A nanobody against an actinomycete thioredoxin

The target is a thioredoxin from Actinomycetes, one of a family of small proteins that reduce disulfide bonds.

Target sequence: MSNARDVTAETFDTEVLQSSKPVVVDFWADWCRPCLAFAPILDQLASDHSDKINLVKVDTEAEPQLAAKYGIMALPTLKVFVNGEVVNSLSGLRSKAALETELAGILS

Starting nanobody: EVQLVESGGGQVETGGSLRLSCQASGSTFSIKAAAWFRQRPGKEREFVATISRSGDSTTYGSSVKGRFTISRDNAKSTVYLQMNSLKPEDTAVYYCYALLGYRFSWGQGTQVTVSS

In silico complex, binder last:
């Protein structure tokens, strides 16, 4: 279970593209076992870095058009947005430490 | 290799109807969420319709709402797009985009041509 806010096609512009903070977007589905395993890792990352990033999630069952728009080819995938632009794309389950290394540019 | 295969395209007169099908080929996975997109001549690929894996939730692009209906038959692993009241502006290559396992795939497309 994830504590990240759900974002839809209707709210994506406001919650992601217009955000003043970097936004980590988790593309997931509720039947996707690696996605479910990733959720607590992402929650801890967002909690530990709450002054630096926002974490949101997009349910690809409900919003496949968003997945298509951002070229999602596998679940789970993170897309990292800064000032409305994708600056990183991370596919697959990984540890919090790996994420902190990969996202160091926005976390420091 | 898993592929999505679209079929049912063709030429039709203005006001006519066509039904497109999208079927997973060589896959042990059922189609989950799916969508139809289209690419009109000289334009970027645009959203047409979506359907959830159960079929309970659908959405449509504004230019097709009321004329097109997305549906699915999970026993046949097939997603459909019923296109009614076709206009010349609907002429495009129509693509299926769907989730199989943990991966999204695009079909190769099927041409729909609506003559005046």
């Amino acid at each position: 279970m994830s504590n990240a806010r759900d974002v839809t096609a209707e709210t994506f512009d406001t919650e992601v593209l217009q955000s003043s903070k970097p936004v980590v977007v988790d593309f997931w589905a509720d039947w996707c076992r690696p996605c479910l395993a990733f959720a607590p890792i992402l929650d801890q990352l967002a909690s530990d870095h709450s002054d630096k990033i926002n974490l949101v999630k997009v349910d690809t069952e409900a919003e496949p058009q968003l997945a298509a728009k951002y070229g999602i080819m596998a679940l789970p995938t993170l897309k990292v947005f800064v000032n409305g632009e994708v600056v990183n794309s991370l596919s697959g389950l990984r540890s919090k430490a790996a994420l902190e290394t990969e996202l160091a540019g926005i976390l420091s | 290799e898993v592929q999505l295969v679209e079929s049912g395209g063709g030429q039709v007169e203005t006001g006519g109807s066509l039904r497109l099908s999208c079927q997973a080929s060589g896959s042990t996975f059922s189609i989950k969420a799916a969508a139809w997109f289209r690419q009109r001549p000289g334009k970027e690929r645009e959203f047409v319709a979506t359907i959830s894996r159960s079929g309970d939730s659908t959405t449509y692009g504004s230019s097709v709402k009321g004329r097109f209906t997305i549906s699915r038959d999970n026993a046949k692993s097939t997603v459909y797009l019923q296109m009614n009241s076709l206009k010349p502006e609907d002429t495009a290559v129509y693509y299926c985009y769907a989730l199989l396992g943990y991966r999204f795939s695009w079909g190769q497309g099927t041409q729909v041509t609506v003559s005046s």

The site comprises target residues Asp30 to Cys32, Pro34, Asp59 to Ala68 and Ile72 to Leu75, mostly in loops and helices. Numbering is sequential along each chain rather than by an antibody scheme. All structures and binding outcomes here are computed, not measured. Each candidate carries substitutions in the template, the best nanobody so far, and is compared with it.

Candidate 1 combines A33K, S52Q and Y97F. Binder Ala33 (CDR1) contacts target Glu61 and Pro64, Ser52 (CDR2) grazes Glu61, and Tyr97 (CDR3) lies on Ala67 and Ala68, hydrogen-bonding to the Ala68 and Ile72 backbones. The prediction places it far below the template. No reliable binding arrangement emerges; crowding at position 33 or loss of the tyrosine hydroxyl may be responsible.

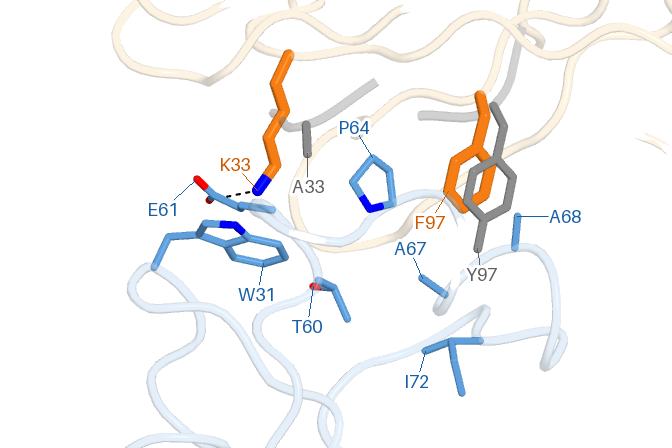
A33K and Y97F near target Glu61, Pro64, Ala68 and Ile72, with old side chains gray, new ones orange and target residues blue. Here and below, any dashes link polar atoms that lie close in one sampled model; the text goes by what most predictions agree on, which may be fewer bonds.

Candidate 2 carries R53P and G101V. Binder Arg53 (CDR2) forms a salt bridge with target Asp30 and contacts Trp31 and Glu61; Gly101 (CDR3) brushes Trp31. Swapping these in gives a weaker predicted binder. Pro53 keeps only a Glu61 contact, Val101 makes no lasting contact, and binder Phe104 loses packing against Met73 and Leu75. Losing arginine's charge and reach probably contributes.

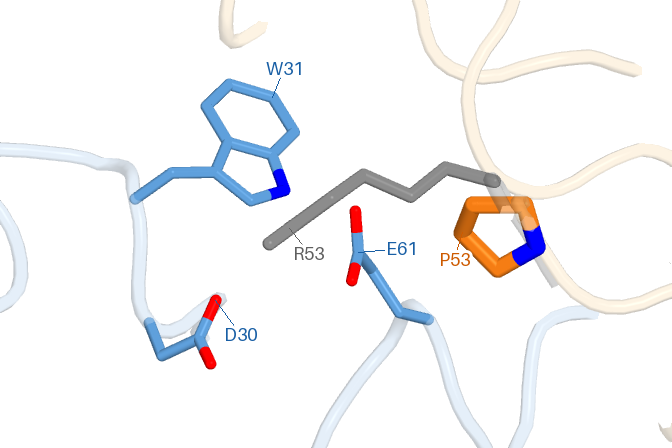
R53P beside target Asp30, Trp31 and Glu61.

Candidate 3 introduces K32G and A33G in CDR1, where Lys32 rests on target Trp31 and Ala33 hydrogen-bonds to Glu61 through its backbone. In this variant the modelled interaction is roughly preserved, and the template stands. Gly33 keeps that bond, which needs no side chain. Gly32 leaves Trp31 and binder Arg53 loses its Asp30 salt bridge, suggesting that neither contact is essential.

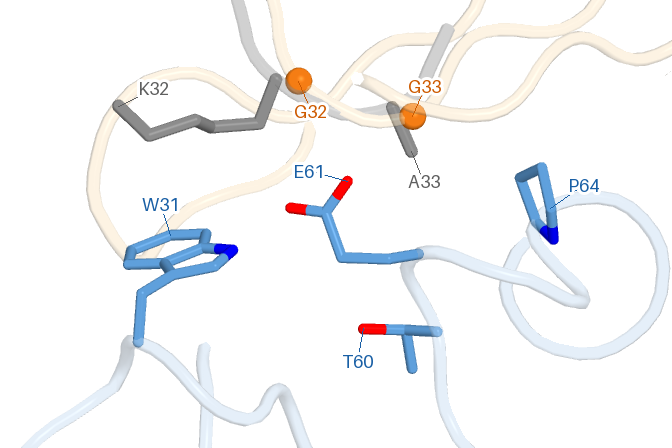
K32G and A33G beside target Trp31, Glu61 and Pro64.

Candidate 4 changes CDR3 with Y97N, Y102G and F104Y. Binder Tyr97 covers target Ala67 and Ala68; Tyr102 contacts Trp31, Cys32 and Pro34; Phe104 sits among Thr60, Ala67, Ile72, Met73 and Leu75. Computation ranks it far below the template. No dependable complex results, plausibly because two rings are removed and a hydroxyl enters a largely nonpolar patch.

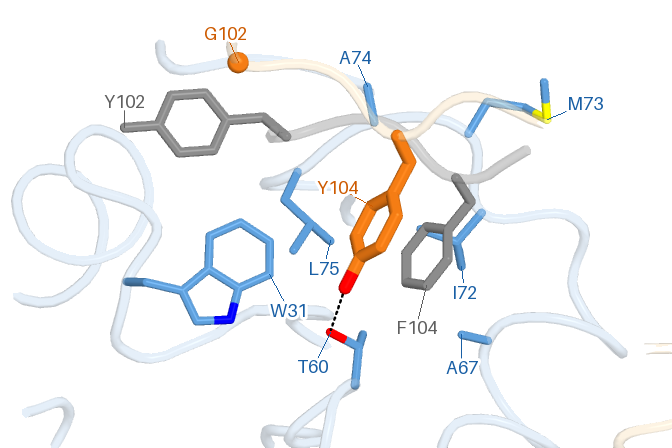
Y102G and F104Y near target Trp31, Ile72, Met73 and Leu75.

Candidate 5 pairs L99E with R103L in CDR3. Leu99 lies against target Trp31 and Leu75, while Arg103 skims Met73 and Ala74. With these in place, the binder is predicted to be weaker. Leu103 contacts Ala74. Glu99 hydrogen-bonds to Thr60 but leaves Leu75 and brings negative charge near Glu61, probably a poor trade for hydrophobic packing.

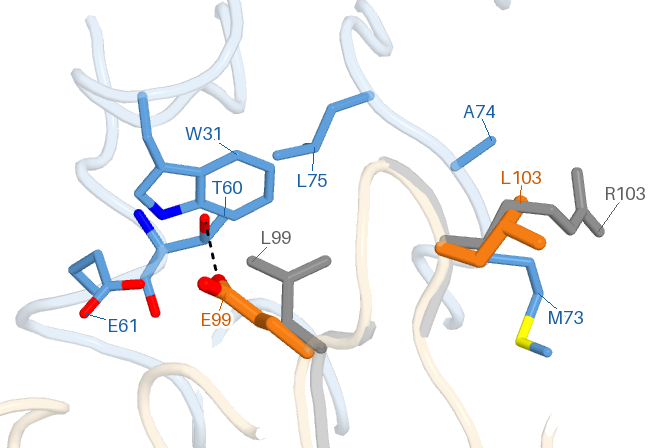
L99E and R103L near target Trp31, Thr60, Glu61 and Ala74.

Candidate 6 carries only S52R, replacing a binder serine that hardly reaches target Glu61. The modelled interaction is strengthened, and this becomes the template. Arg52 lies along Glu61 and Ala62, and binder Ala35 takes over the Pro64 contact from Ala33. The added reach likely helps; no salt bridge appears.

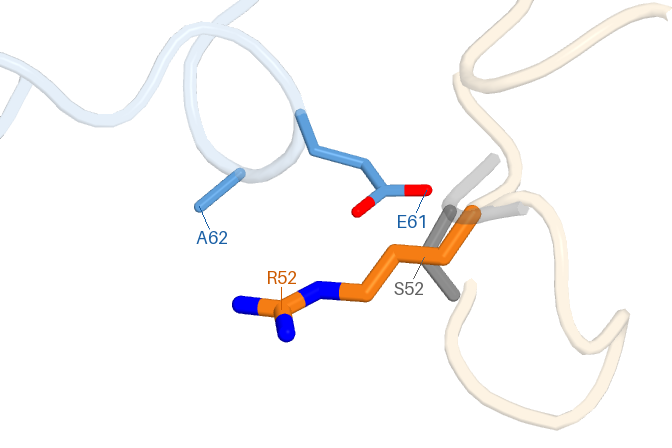
S52R beside target Glu61 and Ala62.

Candidate 7 combines T50R and R52D in CDR2, where Thr50 contacts target Pro64 and Arg52 contacts Glu61 and Ala62. The prediction puts it above the template, and both substitutions are carried forward. Arg50 contacts Ala62 and Pro64 and hydrogen-bonds to the Glu61 and Ala62 backbones, and binder Ala33 regains its Glu61 bond. Asp52 makes little contact. These bonds may help, but neither substitution is isolated.

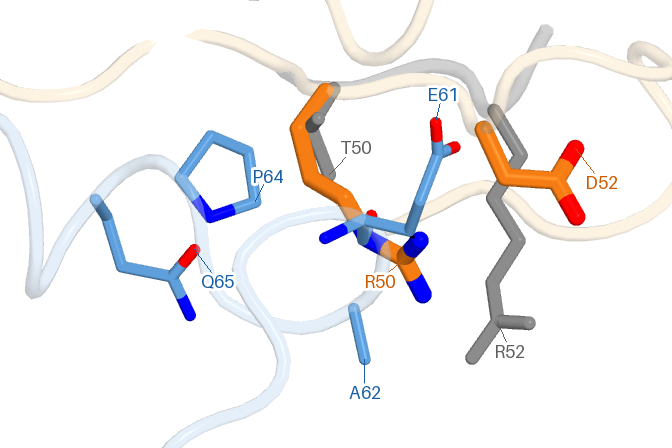
T50R and R52D near target Glu61, Ala62 and Pro64.

Candidate 8 carries D52R and Y102L. Binder Asp52 grazes target Glu61; Tyr102 contacts Trp31, Cys32, Pro34 and Leu75. Swapping both in yields a weaker predicted binder. Arg52 gains a salt bridge with Asp59, and Leu102 keeps the backbone bond to Leu75 but not the packing against it. Binder Ala33 loses its Glu61 bond, which may offset the new salt bridge.

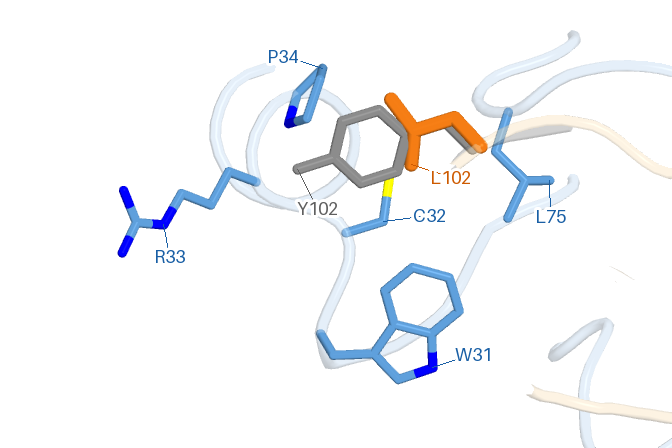
Y102L beside target Trp31, Cys32, Pro34 and Leu75.

Candidate 9 introduces A34V, R50K and Y97L. Binder Ala34 (CDR1) brushes target Pro64, Arg50 bonds to the Glu61 and Ala62 backbones, and Tyr97 spans Pro64, Ala67 and Ala68. The computed interaction is greatly weakened. Val34 makes no stable contact, although Lys50 gains bonds to Glu63 and Gln65. Leu97 touches only Ala68, and losing tyrosine's breadth and hydrogen bonds is a likely cause.

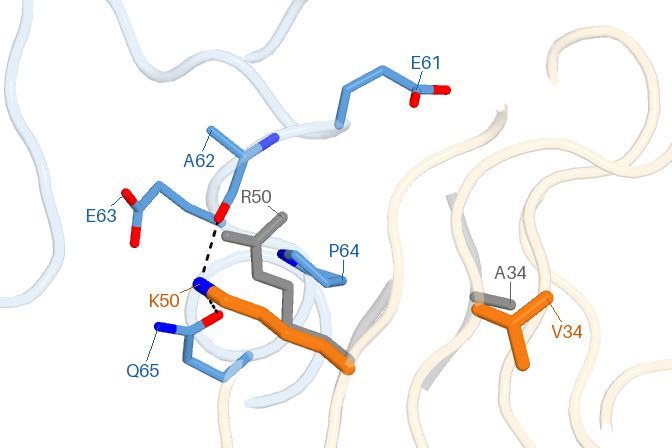
A34V and R50K near target Ala62, Glu63, Pro64 and Gln65.

Candidate 10 combines G101R, Y102M and F104P. Binder Gly101 skims target Trp31, while Tyr102 and Phe104 pair their backbones with Leu75 and Met73. The prediction falls far below the template. Arg101 adds little, Met102 disengages, and Pro104, lacking an amide hydrogen, loses the Met73 bond along with the Thr60 and Ala67 contacts. Disrupted backbone pairing probably contributes.

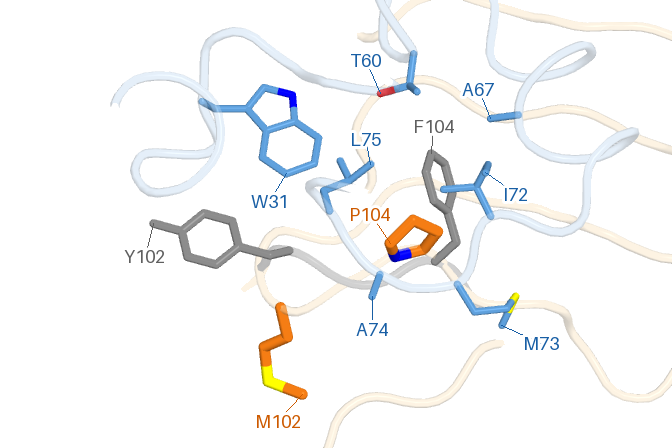
Y102M and F104P near target Trp31, Met73 and Leu75.

Candidate 11 carries D52E, L99Q and R103G. Binder Asp52 and Arg103 make only marginal contacts, while Leu99 rests on target Trp31 and Leu75. With these swapped in, the binder is expected to be much weaker. Gly103 remains marginal, Gln99 trades Leu75 for a Thr60 hydrogen bond, and Glu52 crowds the like-charged Glu61. Binder Ala33 and Arg50 lose their Glu61 bonds. Repulsion and lost packing may both matter.

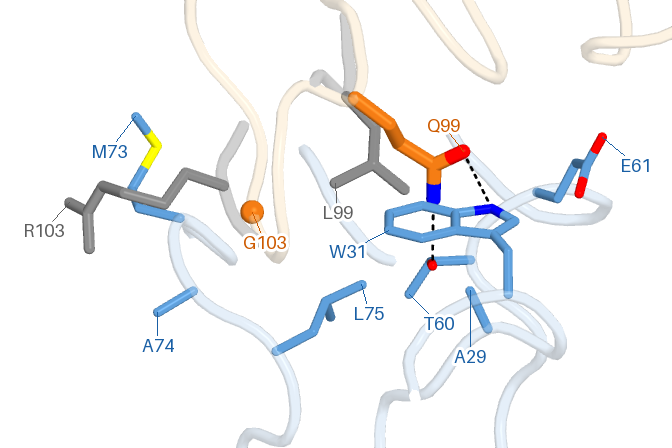
L99Q and R103G near target Trp31, Thr60, Met73 and Leu75.

Candidate 12 pairs S30G with R50T. Binder Ser30 (CDR1) has no stable contact, and Arg50 bonds to the backbones of target Glu61 and Ala62. The modelled interaction is about preserved, and the template is unchanged. Gly30 stays clear, while Thr50 lies on Pro64 and Gln65. Packing apparently can replace the hydrogen bonds, so Arg50 cannot simply be credited for candidate 7.

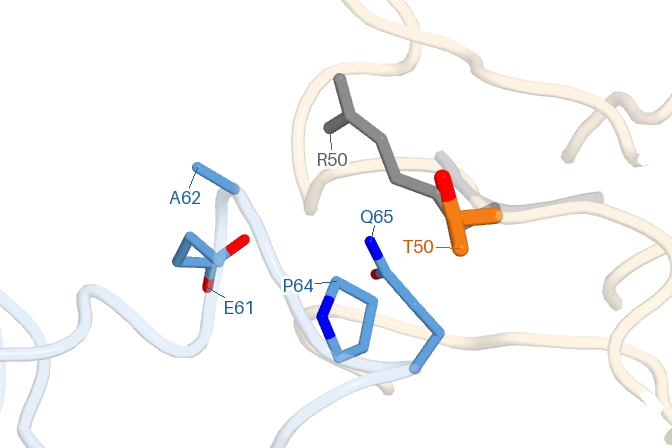
R50T near target Glu61, Ala62, Pro64 and Gln65.

Candidate 13 combines R50T and Y102L, replacing the binder arginine on target Ala62 and Pro64 and the tyrosine on Trp31, Cys32, Pro34 and Leu75. Computation places it roughly level with the template, which is retained. Thr50 again contacts Pro64 and Gln65. Leu102 keeps the first three contacts and the Leu75 backbone bond, suggesting that a ring is unnecessary here.

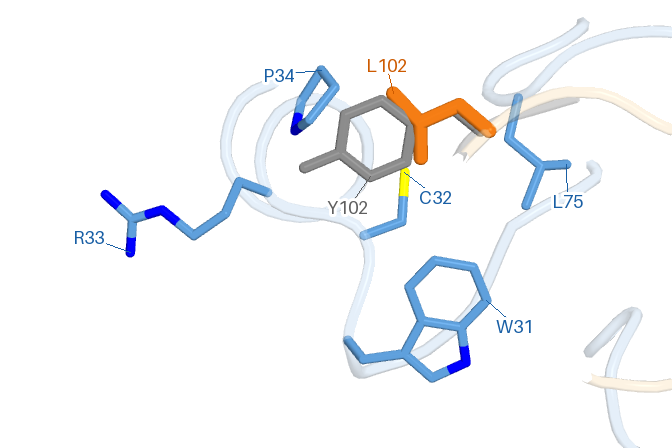
Y102L against target Trp31, Cys32, Pro34 and Leu75.

Candidate 14 introduces L99W, Y102W and F104L at the CDR3 residues covering target Trp31, Leu75 and their neighbours. The swap gives a much weaker predicted binder. Trp99 keeps leucine's contacts, but Trp102 touches only Trp31 and loses the Leu75 backbone bond, while Leu104 retains just Ile72 and Met73. Two bulky rings may displace the loop, and leucine may underfill phenylalanine's place.

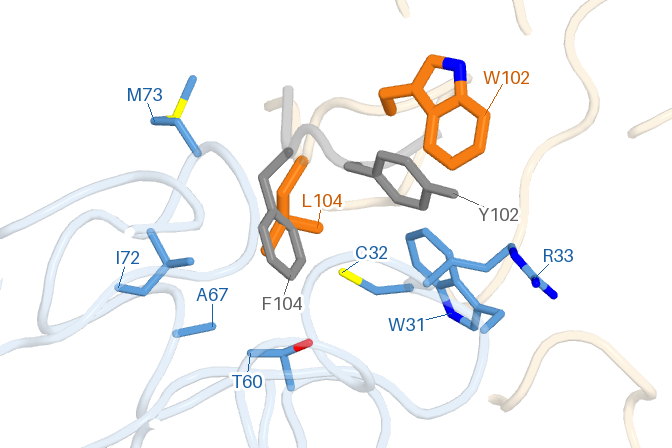
Y102W and F104L near target Trp31, Cys32, Ile72 and Met73.

Candidate 15 carries A33G, D52R and Y102L. Binder Ala33 contacts and bonds to target Glu61, Asp52 grazes it, and Tyr102 covers Trp31 to Pro34. The modelled interaction is strengthened, and all three substitutions enter the template. Gly33 holds the Glu61 bond, Arg52 forms salt bridges with both Asp59 and Glu61, and Leu102 keeps its backbone pairing. Only A33G separates this from candidate 8, so glycine is decisive in this combination, perhaps by making room around Glu61.

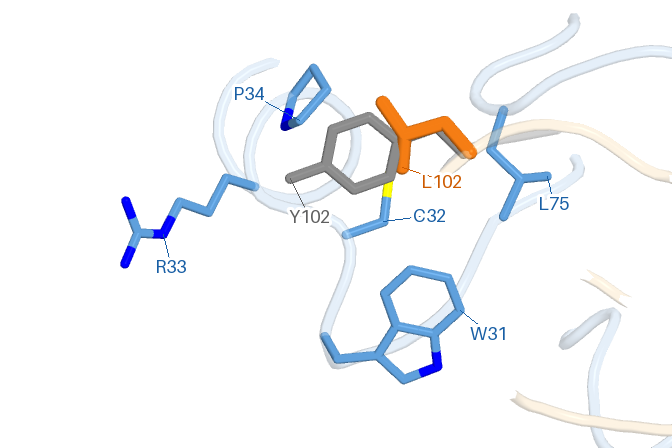
Y102L near target Trp31, Cys32, Pro34 and Leu75.

Candidate 16 combines K32F, R52S and T58I. Binder Lys32 lies on target Trp31, Arg52 bridges Asp59 and Glu61, and Thr58 (CDR2) has no lasting contact. The prediction ranks it far below the template. Phe32 stays on Trp31 and Ile58 remains clear, but Ser52 forms neither salt bridge and binder Arg53 releases Glu61. Loosening around this acidic loop is the likely cause.

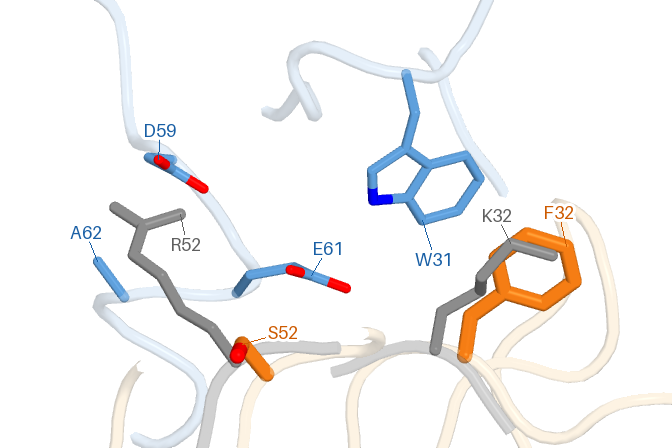
K32F and R52S near target Trp31, Asp59, Glu61 and Ala62.

Candidate 15 is the best design overall. It differs from the start by A33G, T50R, S52R and Y102L and is predicted to bind far better, with a confidently modelled interface.

Final nanobody: EVQLVESGGGQVETGGSLRLSCQASGSTFSIKGAAWFRQRPGKEREFVARIRRSGDSTTYGSSVKGRFTISRDNAKSTVYLQMNSLKPEDTAVYYCYALLGLRFSWGQGTQVTVSS

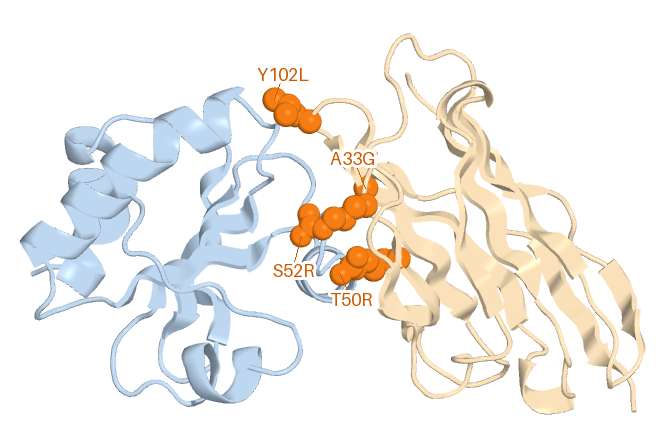
The final complex, with the target pale blue, the binder pale orange and side chains that differ from the start as orange spheres.

The predictions favor a hydrophobic CDR3 whose backbone pairs with target Met73 and Leu75. Binder position 104 suits phenylalanine, 99 leucine, and 102 leucine or tyrosine against Trp31, Cys32 and Pro34. Tyr97 supplies both a ring and a hydroxyl at target Ala68, flanked by framework Phe37, Phe47 and Trp106 over Gln65 and Ala68. At target Asp59 and Glu61, the favored arrangement is binder Arg52 together with Gly33, with Arg53 retained and arginine or threonine at position 50 over Pro64.

The predictions argue against glutamate near target Glu61, polar residues at binder position 99, bulk at 33, proline at 53, and replacing Tyr97 or Phe104. These cautions all come from combined substitutions, so the cost of each alone remains uncertain.